# Reading a nanobody's interface with bS16

A tyrosine sits on a strand of the small ribosomal subunit protein bS16, an aromatic ring in a site crowded with lysines and arginines. What should a nanobody offer such a surface?

Our target: MLKLRLTRLGDKKRPSYRIVAMEALSKRDGGAIAYLGNYFPLEDSKVVLKEEEILNYLKNGAQPTRTVKSILVKAGLWAKFEESKKK

Our starting nanobody: EVQLQASGGGLVQAGGSLRLSCAASRSLDSFMAMGWYRQAPGKQRELVASIISGEPPYYPDSVKGRFAISRDNAENTVYLQMNSLKPEDTAVYYCNTMDFDFRQFWGQGTQVTVSS

The two are predicted to dock like this:
């Protein structure tokens, strides 16, 4: 099962994260299949998303963590995914 | 509405320890992120520990190995264990949470003073 999750980037003073697709059973530091964006919690929760790729992973059954889902909802991308499911 | 009550500050000698507590008015599972910040006189507020739901705790290098953030879901309380305290750790410490709608909540500060 693929997950959409955060992985932490090294930052001495401020945390930053990548949004990645990876296998649920993979070790935390390896096994990322794709880079899907960035999340910067201390920069006013700035997010960068590869929207079409994310939508494609969601349509194929990838499961976001609760945190990633919250990011997708805020960006409006979760609403797009939910609309696509009604067809 | 979320209320946060921080406590546990005080005066301690260098090398000593303190544990700060932050009691929340609702379940900790309702927060996407929880953290501790500090602000010394004349300095900007800085993050010293955080938890984002589903991720390991984050610490900046200045406190890594000395500070530990933890939570007690039954008591709706977030803790900051501070060990090997140094005079440069002297500051007002604040707890902060963010819910899954990206709304932030701040507690009142608690003073930590580390004497040499």
């Amino acid at each position: 099962m693929l997950k959409l999750r955060l992985t932490r980037l090294g930052d001495k003073k401020r945390p930053s994260y990548r949004i990645v697709a990876m296998e649920a059973l993979s070790k935390r530091d390896g096994g990322a299949i794709a880079y899907l964006g960035n999340y910067f919690p201390l920069e006013d929760s700035k997010v960068v998303l590869k929207e079409e790729e994310i939508l494609n992973y969601l349509k194929n059954g990838a499961q976001p963590t609760r945190t990633v889902k919250s990011i997708l909802v805020k960006a409006g991308l979760w609403a797009k995914f939910e609309e696509s499911k009604k067809k | 509405e979320v209320q946060l009550q921080a406590s546990g500050g005080g005066l301690v000698q260098a090398g000593g320890s303190l544990r700060l507590s932050c009691a929340a008015s609702r379940s900790l599972d309702s927060f996407m992120a929880m953290g501790w910040y500090r602000q010394a006189p004349g300095k900007q507020r800085e993050l010293v520990a955080s938890i984002i739901s589903g991720e390991p705790p984050y610490y900046p290098d200045s406190v890594k190995g000395r500070f530990a953030i933890s939570r007690d879901n039954a008591e709706n309380t977030v803790y900051l264990q501070m060990n090997s305290l140094k005079p440069e750790d002297t500051a007002v410490y604040y707890c902060n949470t963010m819910d899954f709608d990206f709304r932030q909540f701040w507690g009142q500060g608690t003073q930590v003073t580390v004497s040499s």

That tyrosine is the target's Y39. Numbering runs sequentially along each chain, without an antibody scheme. All structures and outcomes here come from comparing computed models, and none is measured.

Each mutant is made from the working design, our best so far, and judged against it. Edited residues always belong to the binder, and the residues they touch belong to the target.

## CDR2 and the target's arginines

We begin with G54→F in CDR2, where the glycine only grazes the target's R5. True or false: this mutant is predicted to outperform the working design.

Result: False, it falls far behind, with no reliable placement on the target. Glycine allows backbone shapes that other residues resist, and this loop may need one.

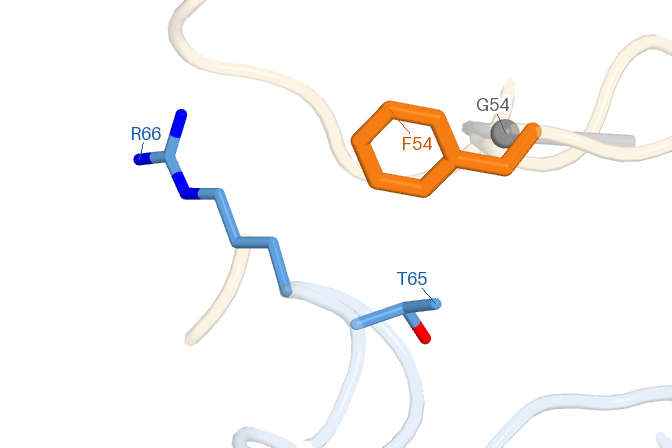
G54→F laid onto the earlier pose near T65 and R66, with the old side chain gray, the new one orange and the target's residues blue. In every panel, a dashed line is a polar contact in that particular model; the text goes by what most predictions agree on, which may be fewer bonds.

Next come P56→G and Y58→A. P56 rests against R28, while Y58 lies against R8, R14 and P15 and hydrogen-bonds to the backbone of D11, K13 and R14. Does the pair improve predicted binding, or is it a liability?

Result: It is a large liability, leaving the pose uncertain. A looser loop or the missing tyrosine could be responsible.

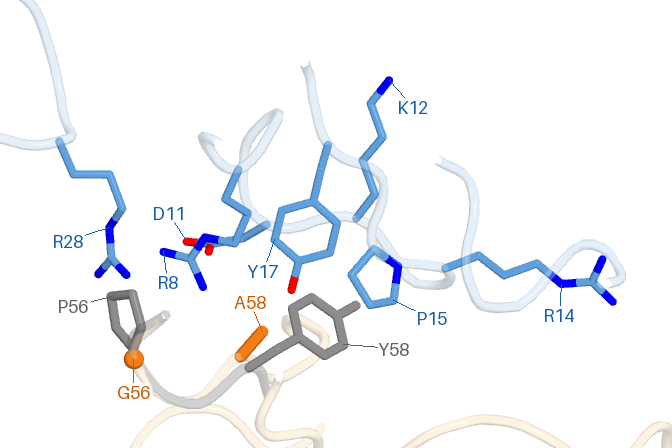
P56→G and Y58→A, with the target's R8, R14, P15 and R28.

## CDR3, the helix and the central strands

Now take M98→L and F100→Y in CDR3. M98 brushes Y39 and S45; F100 meets R66 and S70, and its backbone hydrogen-bonds to S70. Would you expect a better binder?

Result: No, a much poorer one is predicted, with no settled pose. An added hydroxyl or a branched chain might fit badly, but we cannot separate them.

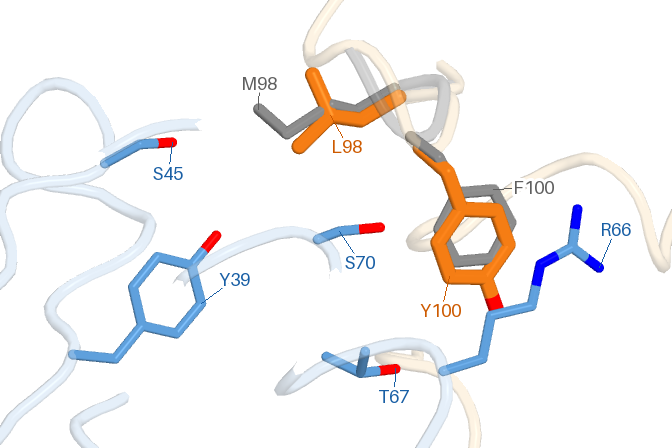
M98→L and F100→Y, with the target's Y39, S45, R66 and S70.

Consider I52→G with M98→N. The isoleucine in CDR2 touches Y17, P41 and T67, and the methionine skims Y39 and S45. True or false: the mutant comes out ahead in the prediction.

Result: False, by a wide margin, and it cannot be placed dependably. Both edits remove hydrophobic bulk near the target's tyrosines, a plausible cost.

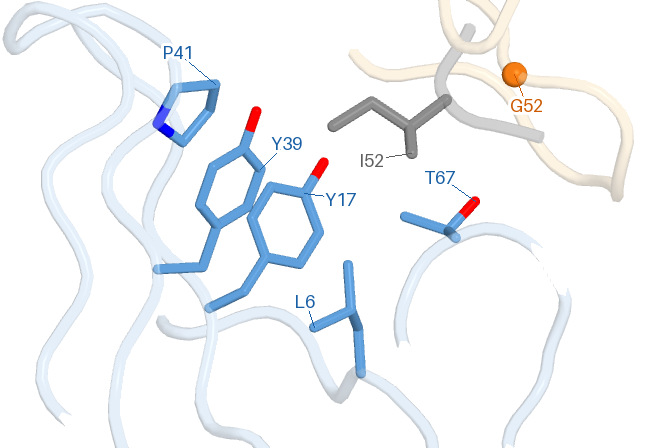
I52→G laid onto the earlier pose, beside the target's Y17, P41 and T67.

F102 nestles among Y39, S45, S70, I71 and K74. Does F102→H help or hurt modelled binding?

Result: It hurts greatly, and no convincing complex emerges. Histidine is smaller and more polar, probably a poor match for the hydrophobic surfaces of Y39 and I71.

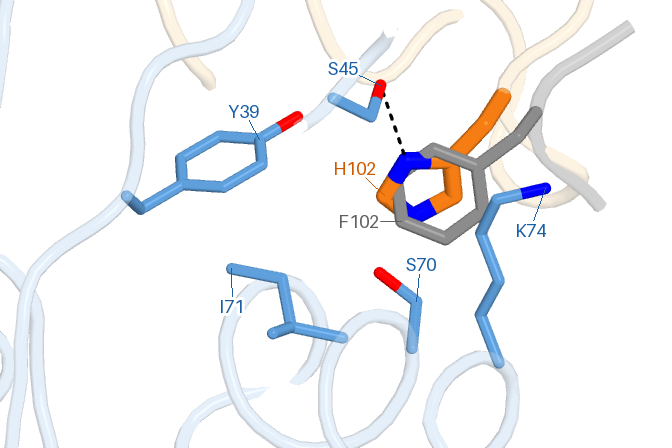
F102→H among the target's Y39, S45, S70, I71 and K74.

A33, in CDR1, makes no lasting contact. Is A33→M predicted to give a better binder?

Result: Yes, and it joins the working design. The methionine reaches P41, apparently covering nonpolar surface that alanine is too short to touch.

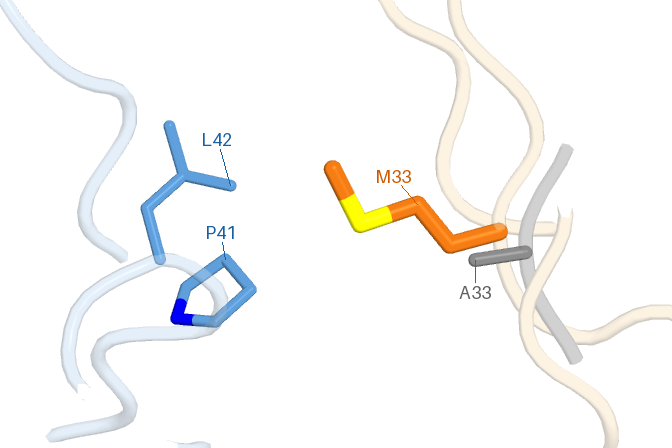
A33→M beside the target's P41 and L42.

Try P57→Q with F100→E. The proline only just reaches R8, and the phenylalanine still lies against R66 and S70. True or false: predicted binding improves.

Result: False, it drops steeply and the pose is unresolved. Glutamate near an arginine sounds attractive, but any attraction seems unable to repay the loss of the phenyl ring, the proline, or both.

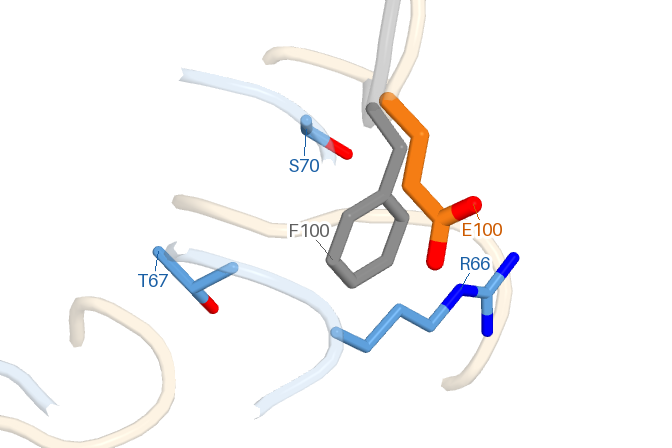
F100→E laid onto the earlier pose, near the target's R66, T67 and S70.

Now for I52→L and E55→M. In the working design, I52 touches L6, Y17, Y39 and P41, while E55 touches L6 and forms a salt bridge with R5. Is the pair a predicted asset or a liability?

Result: An asset, and both edits are carried forward. L52 trades P41 for T67, and M55 spreads across L6, T7, R8 and Y17. The binder's P57 gains a backbone hydrogen bond to R8, though its Y58 leaves that arginine. Covering these strands may be worth more than the salt bridge, but neither edit can claim sole credit.

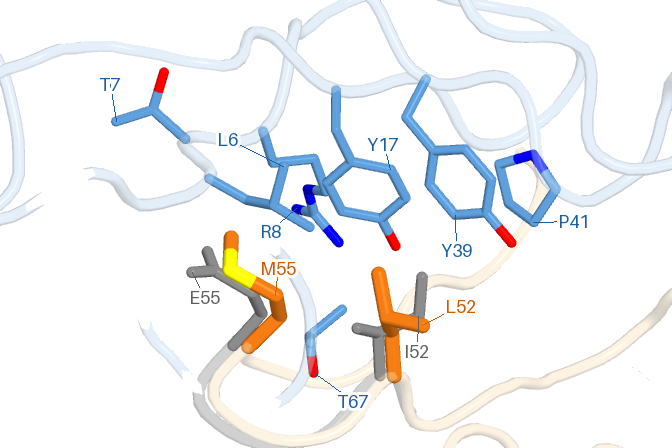
I52→L and E55→M against the target's L6, T7, R8, Y17, Y39 and T67.

What about D29→G with F102→L? D29 in CDR1 lightly touches R66, and F102 occupies its niche between Y39 and I71. Do we expect this mutant to bind better?

Result: No, far worse in the model, which finds no trustworthy pose. Leucine is hydrophobic yet lacks the flat ring, so shape may matter, although the new glycine could also be at fault.

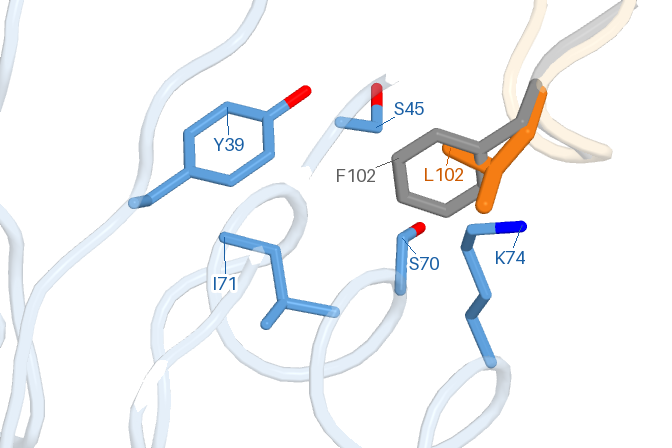
F102→L laid onto the earlier pose, with the target's Y39, I71 and K74.

In CDR2 we make S50→A and L52→F. S50 grazes P15, and L52 contacts L6, Y17, Y39 and T67. True or false: the prediction favors the mutant.

Result: False, it trails badly. A50 makes no persistent contact, and F52 gains P41 but loses L6. The binder's M33 leaves P41, and its S53 loses a backbone hydrogen bond to T67, suggesting that the larger ring crowds its neighbors.

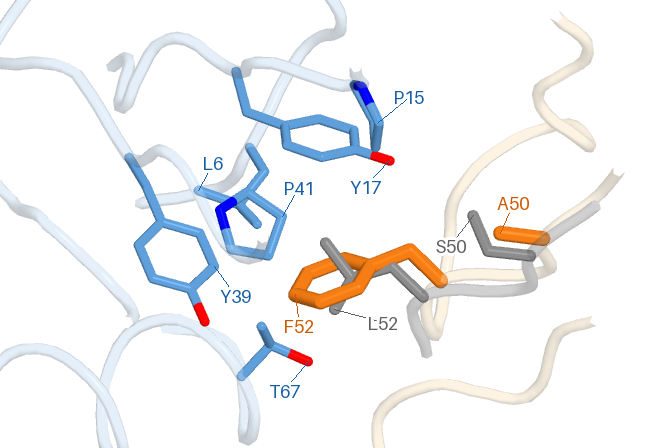
S50→A and L52→F, with the target's L6, P15, Y17, P41 and T67.

F100 now leans on R66, with its backbone bonded to S70. Does F100→N alone strengthen or weaken computed binding?

Result: It weakens it sharply, leaving no clear pose. Asparagine can make the same backbone bond, so the phenyl ring itself probably matters.

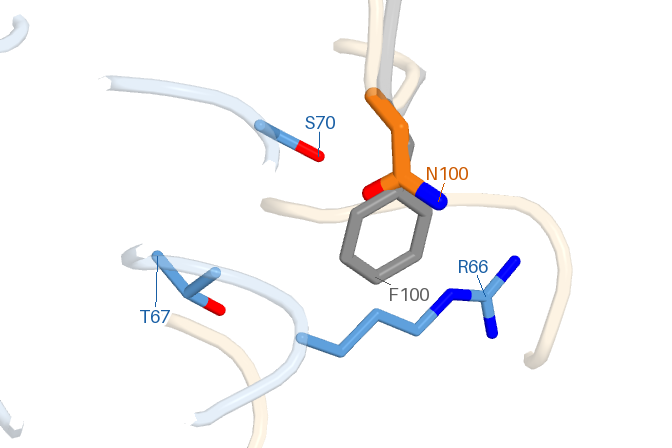
F100→N laid onto the earlier pose, by the target's R66, T67 and S70.

Take Y58→A with F102→Y. Y58 touches R14 and P15 and hydrogen-bonds to the backbone from K12 to R14; F102 keeps its usual partners. Is this predicted to be the better binder?

Result: No, it is poorer, though less drastically. A58 keeps only P15, and Y102 retains S45, S70 and K74 but loses Y39 and I71. The binder's M32 and M33 pick up Y39 and L42 respectively, seemingly too little compensation.

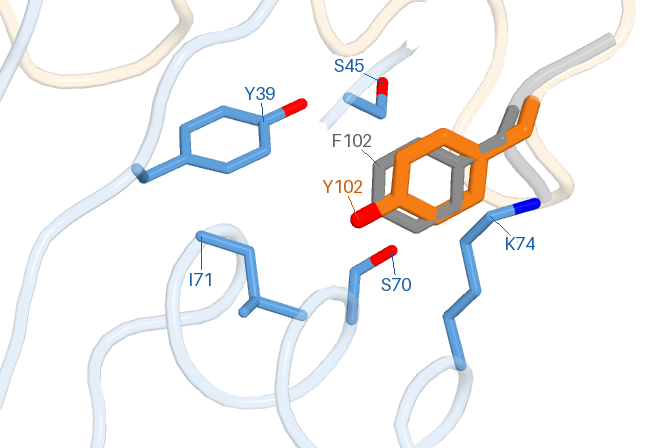
F102→Y with the target's Y39, S45, S70, I71 and K74.

## CDR1 and CDR2 around the strands

M34 in CDR1 has no regular partner on the target. True or false: M34→L wins the modelled comparison.

Result: False, the two roughly tie, and M34 stays. Leucine makes no contact either, as suits a conservative swap away from the interface.

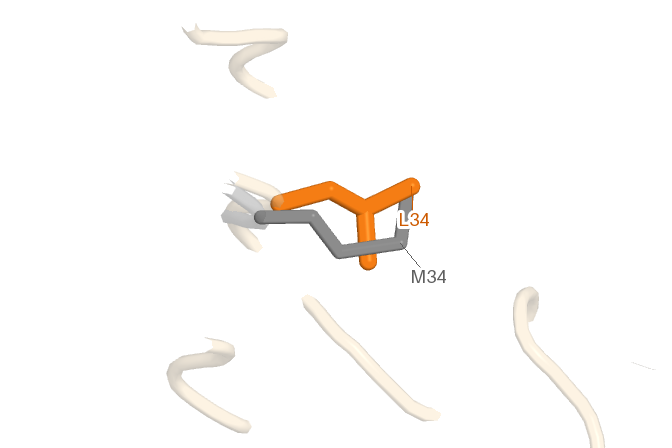
M34→L, with no target residue close enough to draw.

Next are L52→P and P57→L. L52 sits against L6, Y17, Y39 and T67, and the backbone of P57 hydrogen-bonds to R8. Do they raise or lower expected binding?

Result: They lower it severely, and the binder's position becomes doubtful. Adding one proline and removing another may reshape CDR2.

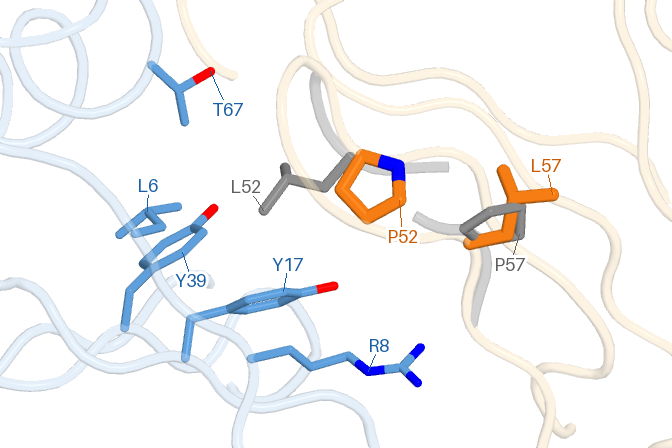
L52→P and P57→L laid onto the earlier pose, with the target's L6, R8, Y17 and Y39.

Suppose we make L52→I and M98→I. L52 has those same partners, and M98 is at the fringe of Y39 and S45. Should we expect a stronger binder?

Result: No, a far weaker one is predicted. I52 holds only Y17 and I98 has no stable contact, although the binder's Y58 regains R8. Isoleucine serves at 52 in our earlier designs, so the trouble may lie in its new surroundings or at 98.

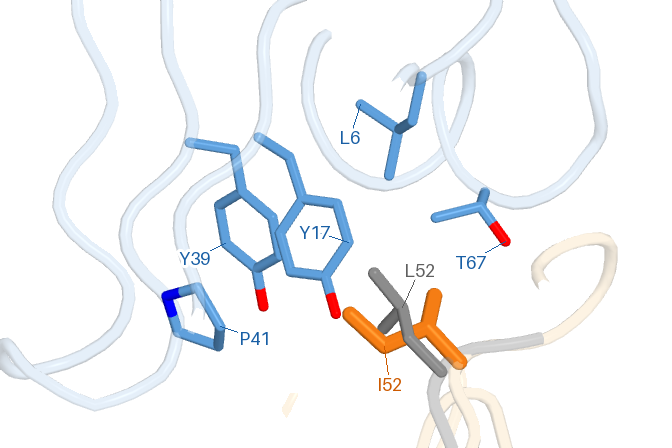
L52→I beside the target's L6, Y17, Y39 and T67.

## The helix at R66 and the lysine-rich loop

Consider S53→D and D101→K. The backbone of S53 hydrogen-bonds to T67, while D101 in CDR3 makes no sustained contact. True or false: this mutant beats the working design in the model.

Result: True, and we keep both edits. D53 preserves the backbone bond, adds a hydrogen bond to T67, and lies against R66 in a salt bridge. The binder's Y58 gains R8 and K13, and its P60 gains K13. K101 stays out of contact, so aspartate is the likelier contributor, though it is not tested alone.

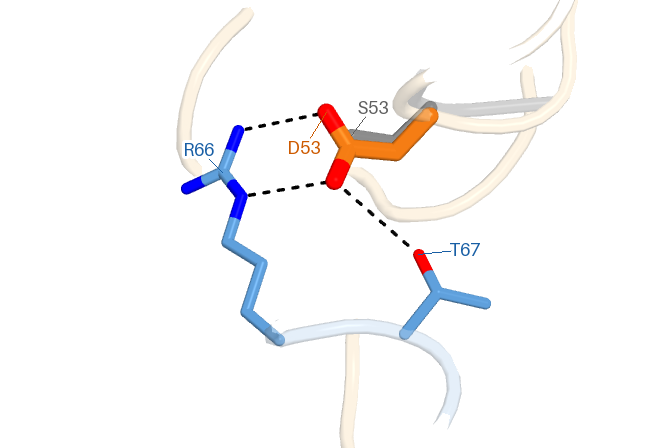
S53→D with the target's R66 and T67.

Now we make D53→S and M55→A. D53 engages R66 and T67, and M55 covers L6, T7, R8 and Y17. Is that a computed gain or a liability?

Result: A heavy liability. S53 retains just the backbone bond to T67, and A55 just Y17. The binder's Y58 and P60 lose K13, and its D61 loses a backbone bond to K12. Shortening both side chains seems to loosen the wider interface.

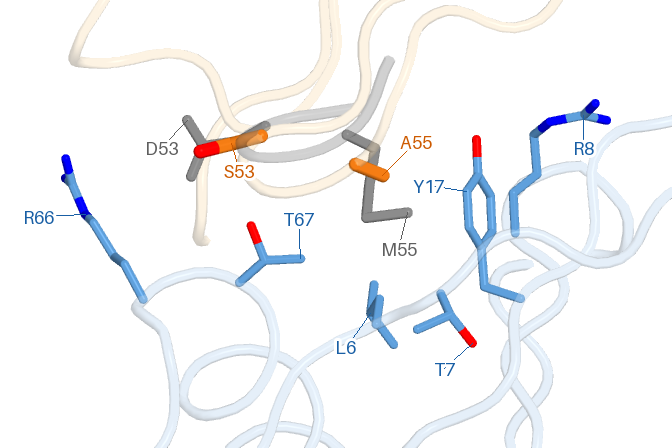
D53→S and M55→A, with the target's L6, R8, Y17, R66 and T67.

Take M32→T with Y58→M. M32 touches T67; Y58 contacts R8, K13, R14 and P15 and hydrogen-bonds to the loop's backbone. Is the mutant a better binder by prediction?

Result: No, it is much poorer. T32 hydrogen-bonds to T67, which the binder's F100 also reaches, but its L52 loses Y39 and T67 and its L47 loses L42. M58 touches R8, K12 and P15 without the hydrogen bonds, so the missing hydroxyl is a reasonable suspect.

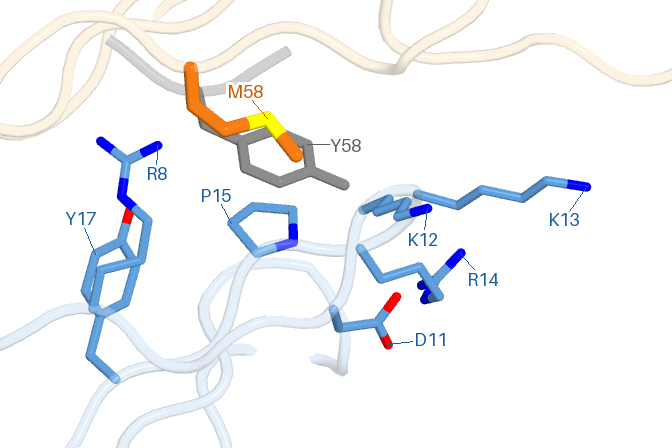
Y58→M with the target's R8, D11, K12, K13, R14 and P15.

## What bS16 asks of a binder

The best design carries A33→M, I52→L, S53→D, E55→M and D101→K. It has a confidently modelled interface and is predicted to bind far better than the start.

Its sequence: EVQLQASGGGLVQAGGSLRLSCAASRSLDSFMMMGWYRQAPGKQRELVASILDGMPPYYPDSVKGRFAISRDNAENTVYLQMNSLKPEDTAVYYCNTMDFKFRQFWGQGTQVTVSS

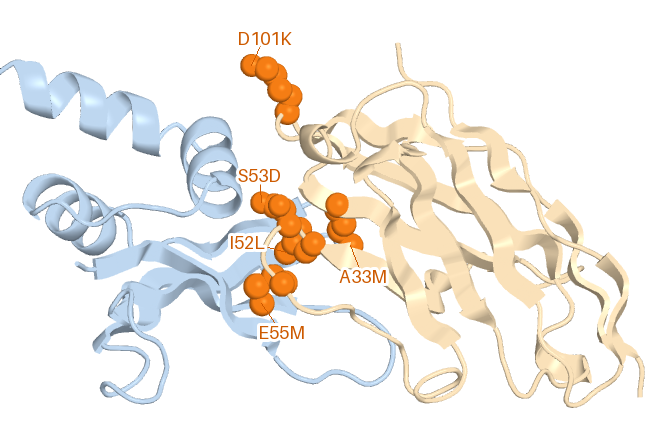
The final complex, with the target pale blue, the binder pale orange and the side chains that differ from the start as orange spheres.

The predictions favor flexible hydrophobic side chains over the target's strands and the neighboring proline: leucine at binder position 52 against L6, Y17 and Y39, methionine at 55 along L6 to R8, and methionine at 33 on P41. At the helix they favor aspartate at 53, paired with R66 and T67, and phenylalanines at 100 and 102, the latter between Y39 and I71. The target's loop from D11 to P15 appears to want tyrosine at 58, offering both a ring and a hydrogen bond donor.

The predictions discourage bulk at 54 and polar replacements for either CDR3 phenylalanine. On the evidence of paired edits only, they also warn against shrinking 52, 55 or 58, putting a ring at 52, and replacing M98 or the CDR2 prolines. On this basic surface, a negative charge seems useful only where it fits.